# Tuning an antibody against nitrogen regulatory protein P-II

The target is nitrogen regulatory protein P-II from Alphaproteobacteria: MSISATQRVRIEILVDAPLVRLVVATAKEAGVTGYTLVRALGGEGAGGAWREDRVTGAADTKMIFLSVTTTEVADQLVEAFTPLLDSHRLIVWRSMVEVIRSEKF

The starting antibody Fv, numbered sequentially along its heavy (H:) and light (L:) chains, is: VH: EVKLEESGGGLVQPGGSMKLSCAASGFTIRFHEMDWVRQSPEKGLEWVAEIKTDNGEIATNYAESVKGRFTISRDDSRSVVYLQMNNLKPEDTGIYYCTGVWFIYWGQGTTLTVSS VL: DIVLTQSPASLAVSLGQRATISCRASESVHLDLGDMLNWFQQKAGQPPKFLIYAATILHSGVPARFSGSGSGTDFSLIIHPVEEDDTAVYFCQQSKETPYTFGGGTKLEIK

Folding the sequences together gives this model.
Amino acid sequence: MSISATQRVRIEILVDAPLVRLVVATAKEAGVTGYTLVRALGGEGAGGAWREDRVTGAADTKMIFLSVTTTEVADQLVEAFTPLLDSHRLIVWRSMVEVIRSEKF
Amino acid sequence: EVKLEESGGGLVQPGGSMKLSCAASGFTIRFHEMDWVRQSPEKGLEWVAEIKTDNGEIATNYAESVKGRFTISRDDSRSVVYLQMNNLKPEDTGIYYCTGVWFIYWGQGTTLTVSS
Amino acid sequence: DIVLTQSPASLAVSLGQRATISCRASESVHLDLGDMLNWFQQKAGQPPKFLIYAATILHSGVPARFSGSGSGTDFSLIIHPVEEDDTAVYFCQQSKETPYTFGGGTKLEIK
């Protein structure tokens, strides 16, 4: 018997660390049932460079909220974060993935 | 474009009632905390109430000065937040702001005057 | 309740100079990964406008001449260089716990 693969949506949200609790709460209301938080070490974007190891404080720390979910929940999550996209506080992206053992999705 | 617009303010006698409305557009309100904040010369800015969804259920909290007299509610299908205010006192006089999405967005405010 | 005390109540600052506004909390506003202390600007006849969240992070579109500092209970809003458009009342606000509370405000005038 072969292991089947199922398509799902991988959602990632780059967020300032102090906002992560609010991002998690909003995502749960959109139907997300599981997620992982990943600490970002540094990067560069339209607002300039940032690094976790700067002496200027924890406010420069960013987190990635990561979830793999159904297309329906992913669409609701994007809808829920729409008002925050205009502030340029959140960077949200998604990709299609195949998952193994889809019952856990 | 996110927009919040309050209505329903006016003049009312002490002991009276008034219902404020906040029409929201440009986002889905059920996903976000929505709040009322009032402002007066005497007290400055004062948080009044919040409404949010917690574990699929509506959750509300109130400032102690209005608890038992004010009720915050929302109609998700019409995208409106309400503040029902009963047993009004002169101390409730002020500009009432609807605010949402972690206090990022604010309406222009509606004025409530409680006076004999 | 967390009481926020702002100082000074008003200040007048020459164009191009530095303005510093203090906010002191009666207890720590730190929660998890940050200080839940926000700053707002309010111009006459307008609602409050969000400036800074989590003590130090500028809201999108806020000029870089605004900055925030502090941690725990002691916080500052700094405007440098001050411009004519900065005439307003500035409020700090804690969003750690209900009842959410605001400072009494600081009126900034350009002299």

Every structure and binding outcome here is a prediction, and nothing has been measured.

## The second loop of each chain

Is the interaction with the target likely to be reinforced by H:Thr53→Ser/L:Leu58→Asp? Yes, likely reinforced, and this candidate becomes the incumbent, the design that further mutations build on. Serine rests against the target's Glu29, as threonine did (target residues carry no prefix). L:Asp58 only grazes Arg89, like the leucine before it. Opposite charges may help there, but the contacts don't explain the gain.

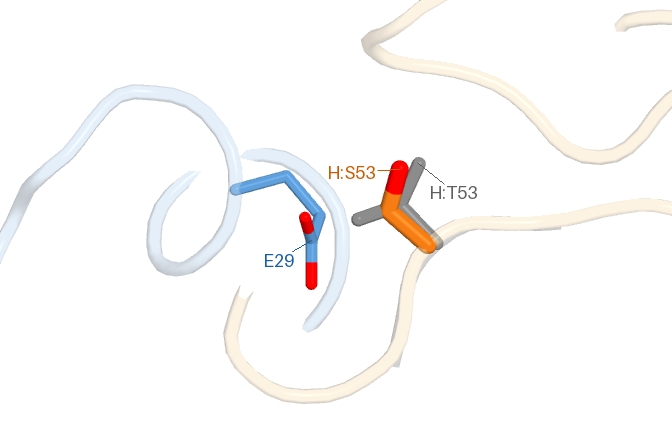
H:Thr53→Ser beside Glu29, with the old side chain gray, the new one orange and the target blue. Only one of the repeated predictions is pictured each time, with dashes for its possible hydrogen bonds; the text follows the consensus of the predictions, so the two can differ.

Will the target be bound less tightly after L:Gly34→Arg/L:Ile57→Leu/L:Ser60→Phe? Yes, less tightly in the prediction, so the incumbent stays. Arginine reaches Pro18, and leucine trades Asp16 for Ala59. Phenylalanine lacks serine's hydroxyl and loses the hydrogen bond to Asp86's backbone, a plausible cost. L:Leu31 and L:Leu33 also slip off Arg21 and Ala17.

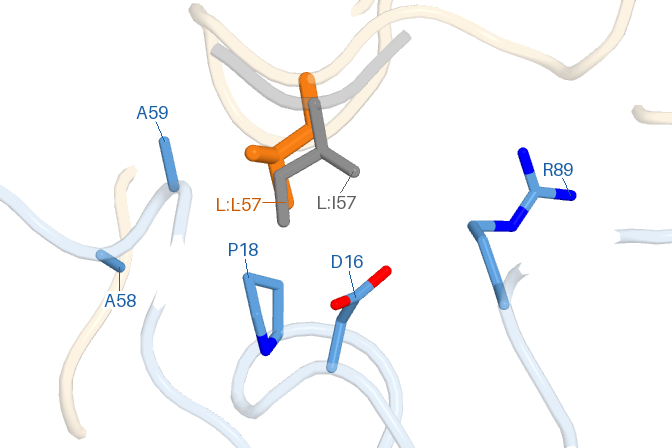
L:Ile57→Leu with Asp16, Pro18 and Ala59.

What does L:Ile57→Leu/L:Asp58→Gln do to the strength of the complex? Nothing notable is predicted, and neither mutation is kept. Leucine covers Asp16 and Pro18 like its isomer, while glutamine remains at the fringe of Arg89.

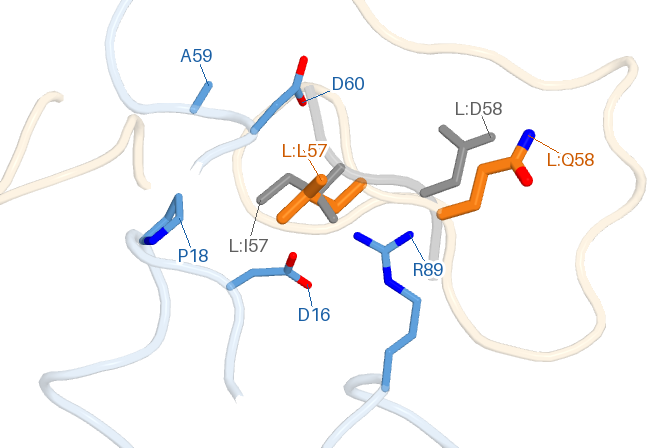
L:Ile57→Leu/L:Asp58→Gln near Asp16, Pro18 and Arg89.

## The first heavy loop and its partners

Is the interaction likely to be reinforced by H:Arg30→His/H:Phe31→Ile/L:Asp58→Asn? No, likely undermined severely, and the incumbent stands. In the incumbent, H:Arg30 hydrogen-bonds to Gln76, and H:Phe31 nestles among Glu29, Ala30, Glu79 and Ala80. Shorter side chains may fail to reach these partners, but the candidate cannot be placed reliably enough to tell.

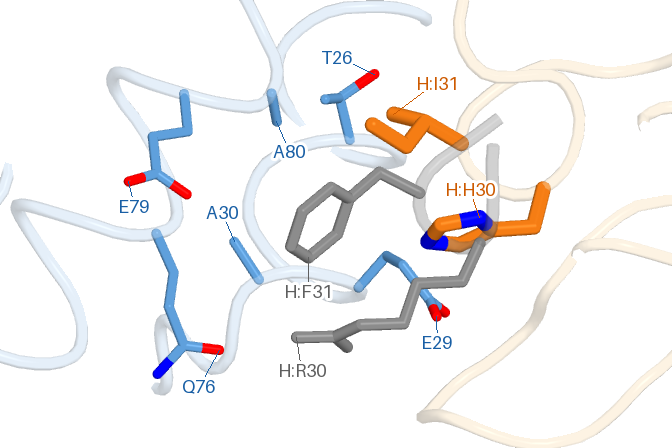
H:Arg30→His/H:Phe31→Ile with Glu29, Ala30, Gln76, Glu79 and Ala80.

Will the target be held less tightly after H:Phe27→Gly/H:Asp54→Leu? Yes, the modelled hold loosens, and both are dropped. Glycine removes the ring that lay on Pro83, and H:His32 and H:Val101 lose that proline too. Uncovering it probably outweighs new polar contacts, including a salt bridge from H:Arg30 to Glu79. Position H:54 merely skims Glu29 either way.

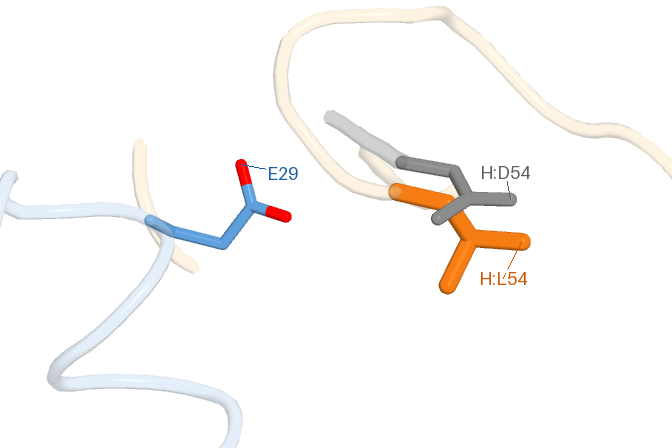
H:Asp54→Leu next to Glu29.

What does H:Phe31→Glu/H:Val101→Asn do to the complex? It weakens it greatly in the prediction, so the incumbent remains. No trustworthy binding arrangement emerges. Glutamate would plausibly be repelled by Glu29 and Glu79, while polar asparagine seems a poor substitute for valine against nonpolar Pro83 and Leu84.

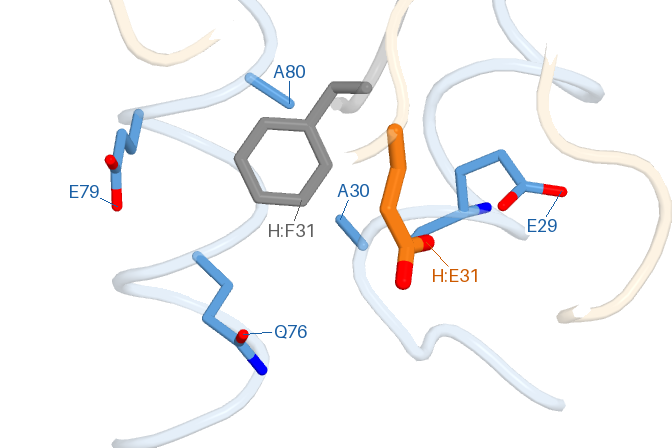
H:Phe31→Glu overlaid on the incumbent's pose, among Glu29, Ala30, Glu79 and Ala80.

Is H:Thr28→Tyr/H:Asn55→Arg/H:Trp102→Ile likely to reinforce the interaction? No, it likely undermines it, and is set aside. Tyrosine touches Glu79 without threonine's hydrogen bond. Tryptophan spanned Leu22 and Leu84, whereas the smaller isoleucine reaches only Leu22. Either loss could matter, and H:Arg55 stays as marginal to Glu29 as asparagine was.

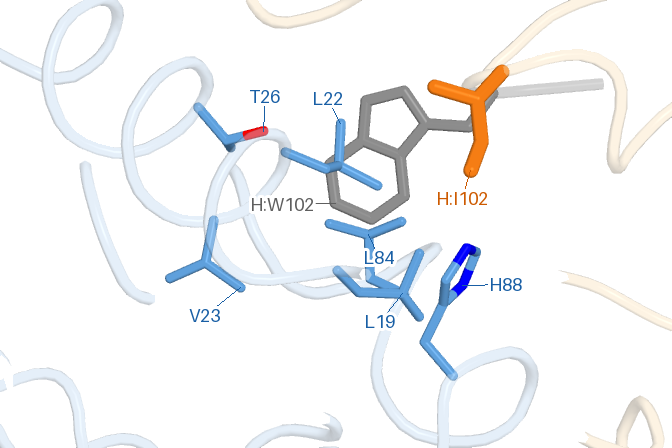
H:Trp102→Ile with Leu19, Leu22, Thr26 and Leu84.

Will the target be bound less tightly after H:Phe31→Thr/L:Asp32→Asn/L:Tyr53→Arg/L:Ser60→Glu? Yes, far less tightly by prediction, and none is retained. The mutations remove the H:Phe31 ring, the charge L:Asp32 paired with Arg21, the tyrosine on Leu19 and the serine bonded to Asp86's backbone. The candidate's placement is too uncertain to show what replaces these contacts.

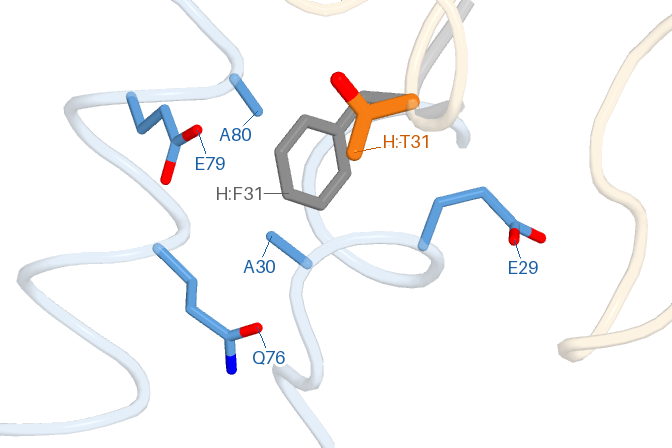
H:Phe31→Thr superimposed on the incumbent's pose, with Glu29, Ala30, Glu79 and Ala80.

## Around Pro18, Leu19 and Arg21

What does H:Thr28→Lys/L:Tyr53→Gln/L:Ile57→Leu do to the strength of the complex? It is predicted to strengthen it, making this the new incumbent. Positively charged lysine replaces the hydrogen bond to Glu79 with a salt bridge. Glutamine keeps contact with Leu19, and leucine adds Leu19 and Arg89 to Asp16 and Pro18. Nearby, L:Asp58 now forms a salt bridge with Arg89, though L:Ser60 leaves Ser87. The charge pairs are plausible contributors, especially since the same leucine appeared earlier in candidates that brought no gain.

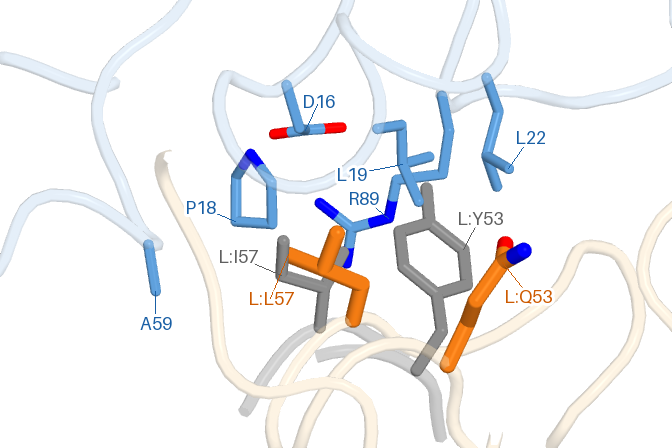
L:Tyr53→Gln/L:Ile57→Leu alongside Asp16, Pro18, Leu19 and Arg89.

Is the interaction likely to be reinforced by H:Glu33→Pro/L:Gly34→Ala/L:Met36→Glu/L:Ser95→Arg? Yes, likely reinforced, and all four join the incumbent. Alanine settles on Pro18, which glycine hardly reached. L:Glu36 replaces a methionine that only brushed Pro18 and takes over the Arg21 salt bridge from L:Asp32. L:Arg95 gains a hydrogen bond to Arg21 through its backbone, although it brings two positive charges close. Position H:33 still has no lasting contact, and H:Ser53 eases off Glu29. A closer fit around Pro18 and Arg21 may explain the gain, but no single mutation can claim it.

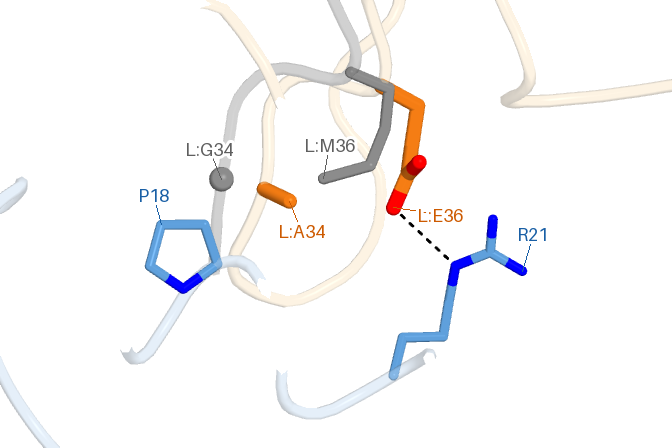
L:Gly34→Ala/L:Met36→Glu with Pro18 and Arg21.

Will the target be held less tightly after H:Lys28→Thr/H:Trp102→Tyr/L:Leu57→Lys? Yes, weaker binding is expected, so the incumbent carries on. The Glu79 salt bridge reverts to a hydrogen bond. Tyrosine keeps Leu22 and hydrogen-bonds to Thr26 but loses Arg21. L:Lys57 preserves leucine's contacts while bringing charge to nonpolar Pro18 and Leu19. Any of these could be costly.

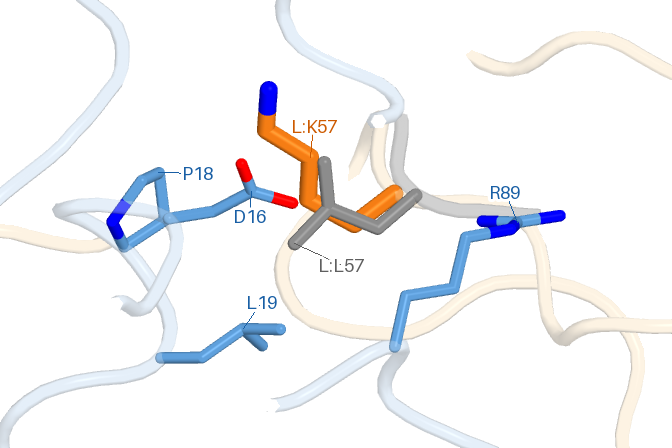
L:Leu57→Lys among Asp16, Pro18, Leu19 and Arg89.

## The heavy loops and neighboring light-chain sites

What does H:Phe27→Ala/H:Ile104→Ser/L:Ala54→Ser do to the complex? It weakens the modelled complex and is discarded. Alanine still touches Pro83, but H:Ser104 barely reaches His88, where isoleucine sat snugly. Position L:54 stays peripheral. H:Val101 loses Pro83, H:Trp102 loses Arg21 and L:Ser60 loses its hydrogen bond, suggesting that trimming bulky side chains loosens the surrounding fit.

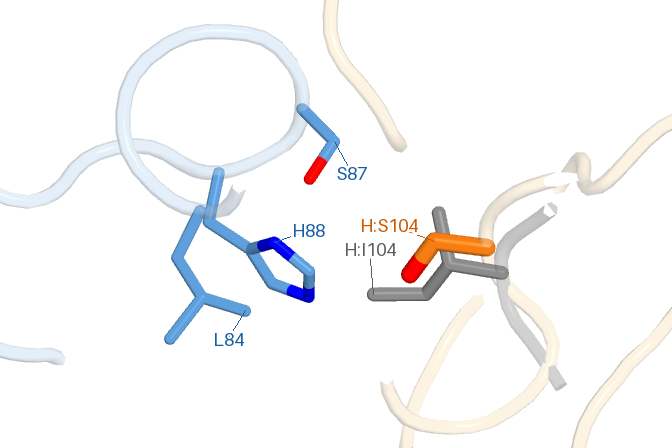
H:Ile104→Ser beside Leu84, Ser87 and His88.

Is H:Arg30→Tyr/H:Asp54→Asn/L:Glu36→Trp likely to reinforce the interaction? No, it likely undermines it badly, leaving the incumbent in place. Tyrosine forfeits the Gln76 hydrogen bond, and position H:54 still only skims Glu29. Tryptophan exchanges the Arg21 salt bridge for contact with Leu22. L:Asp32 pairs with Arg21 again, apparently without making up for the losses.

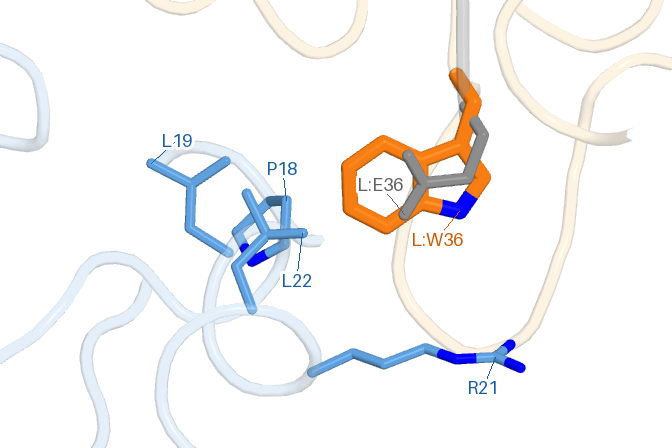
L:Glu36→Trp with Pro18, Leu19, Arg21 and Leu22.

Will the target be bound less tightly after H:His32→Gln/H:Ser53→Asp/H:Ile104→Leu/L:Asp58→Leu? Yes, computed binding weakens, and the incumbent is unchanged. Glutamine retains histidine's contacts and adds a backbone hydrogen bond to Glu29, while H:Leu104 still meets His88. The likelier costs are electrostatic: H:Asp53 presses an acid against Glu29, and uncharged L:Leu58 gives up the Arg89 salt bridge.

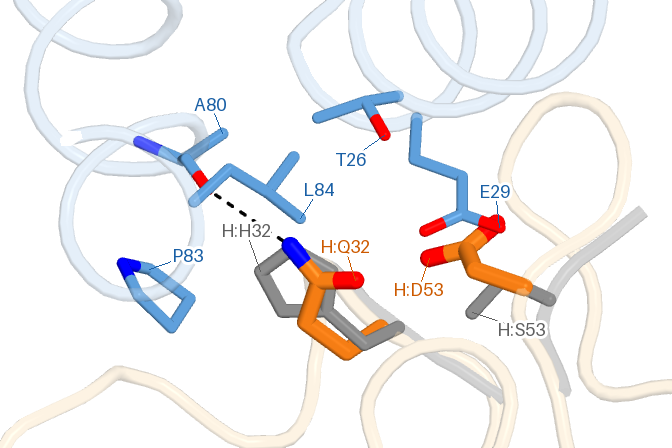
H:His32→Gln/H:Ser53→Asp near Glu29, Ala80 and Pro83.

What does H:Arg30→Lys/H:Phe31→Pro/L:Leu31→Phe do to the strength of the complex? It is predicted to weaken it, and is not adopted. Lysine keeps arginine's charge but misses Gln76. Proline touches Glu29 and Ala80 while losing Ala30 and Glu79, and the H:Lys28 salt bridge breaks. L:Phe31 lies on Arg21 as leucine did, so the heavy loop is the more probable culprit.

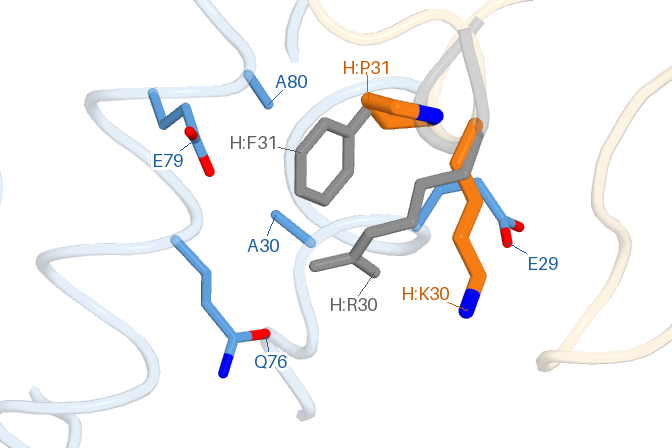
H:Arg30→Lys/H:Phe31→Pro with Glu29, Ala30, Gln76, Glu79 and Ala80.

## The whole interface

The best design carries H:Thr28→Lys/H:Glu33→Pro/H:Thr53→Ser and L:Gly34→Ala/L:Met36→Glu/L:Tyr53→Gln/L:Ile57→Leu/L:Leu58→Asp/L:Ser95→Arg. Its interface is modelled with confidence, and it is predicted to bind far better than the starting antibody.

Its sequence is: VH: EVKLEESGGGLVQPGGSMKLSCAASGFKIRFHPMDWVRQSPEKGLEWVAEIKSDNGEIATNYAESVKGRFTISRDDSRSVVYLQMNNLKPEDTGIYYCTGVWFIYWGQGTTLTVSS VL: DIVLTQSPASLAVSLGQRATISCRASESVHLDLADELNWFQQKAGQPPKFLIQAATLDHSGVPARFSGSGSGTDFSLIIHPVEEDDTAVYFCQQRKETPYTFGGGTKLEIK

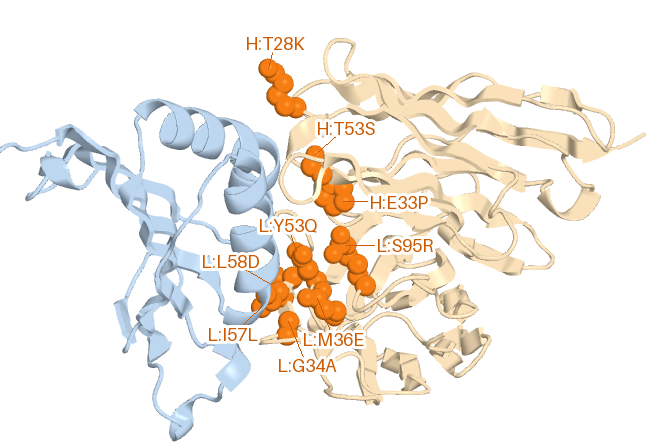
The final complex, with the target pale blue, the antibody pale orange and mutated side chains as orange spheres.

The predictions favor large nonpolar side chains on the target's helices: H:Phe31 against Ala30 and Ala80, H:Phe27 and H:Val101 on Pro83, and H:Trp102 on Leu22. They also favor aliphatic cover from H:Ile104 on His88, and from L:Ala34 and L:Leu57 on Pro18.

Around this packing, they favor complementary charges: H:Lys28 for Glu79, L:Glu36 for Arg21 and L:Asp58 for Arg89. Hydrogen bonds from H:Arg30 to Gln76 and from L:Ser60 to Asp86's backbone look worth preserving.

They disfavor shrinking the heavy chain's aromatic residues, crowding Glu29 with acids and trading salt bridges for hydrophobic bulk. Because every candidate combines mutations, each single-position preference remains an inference.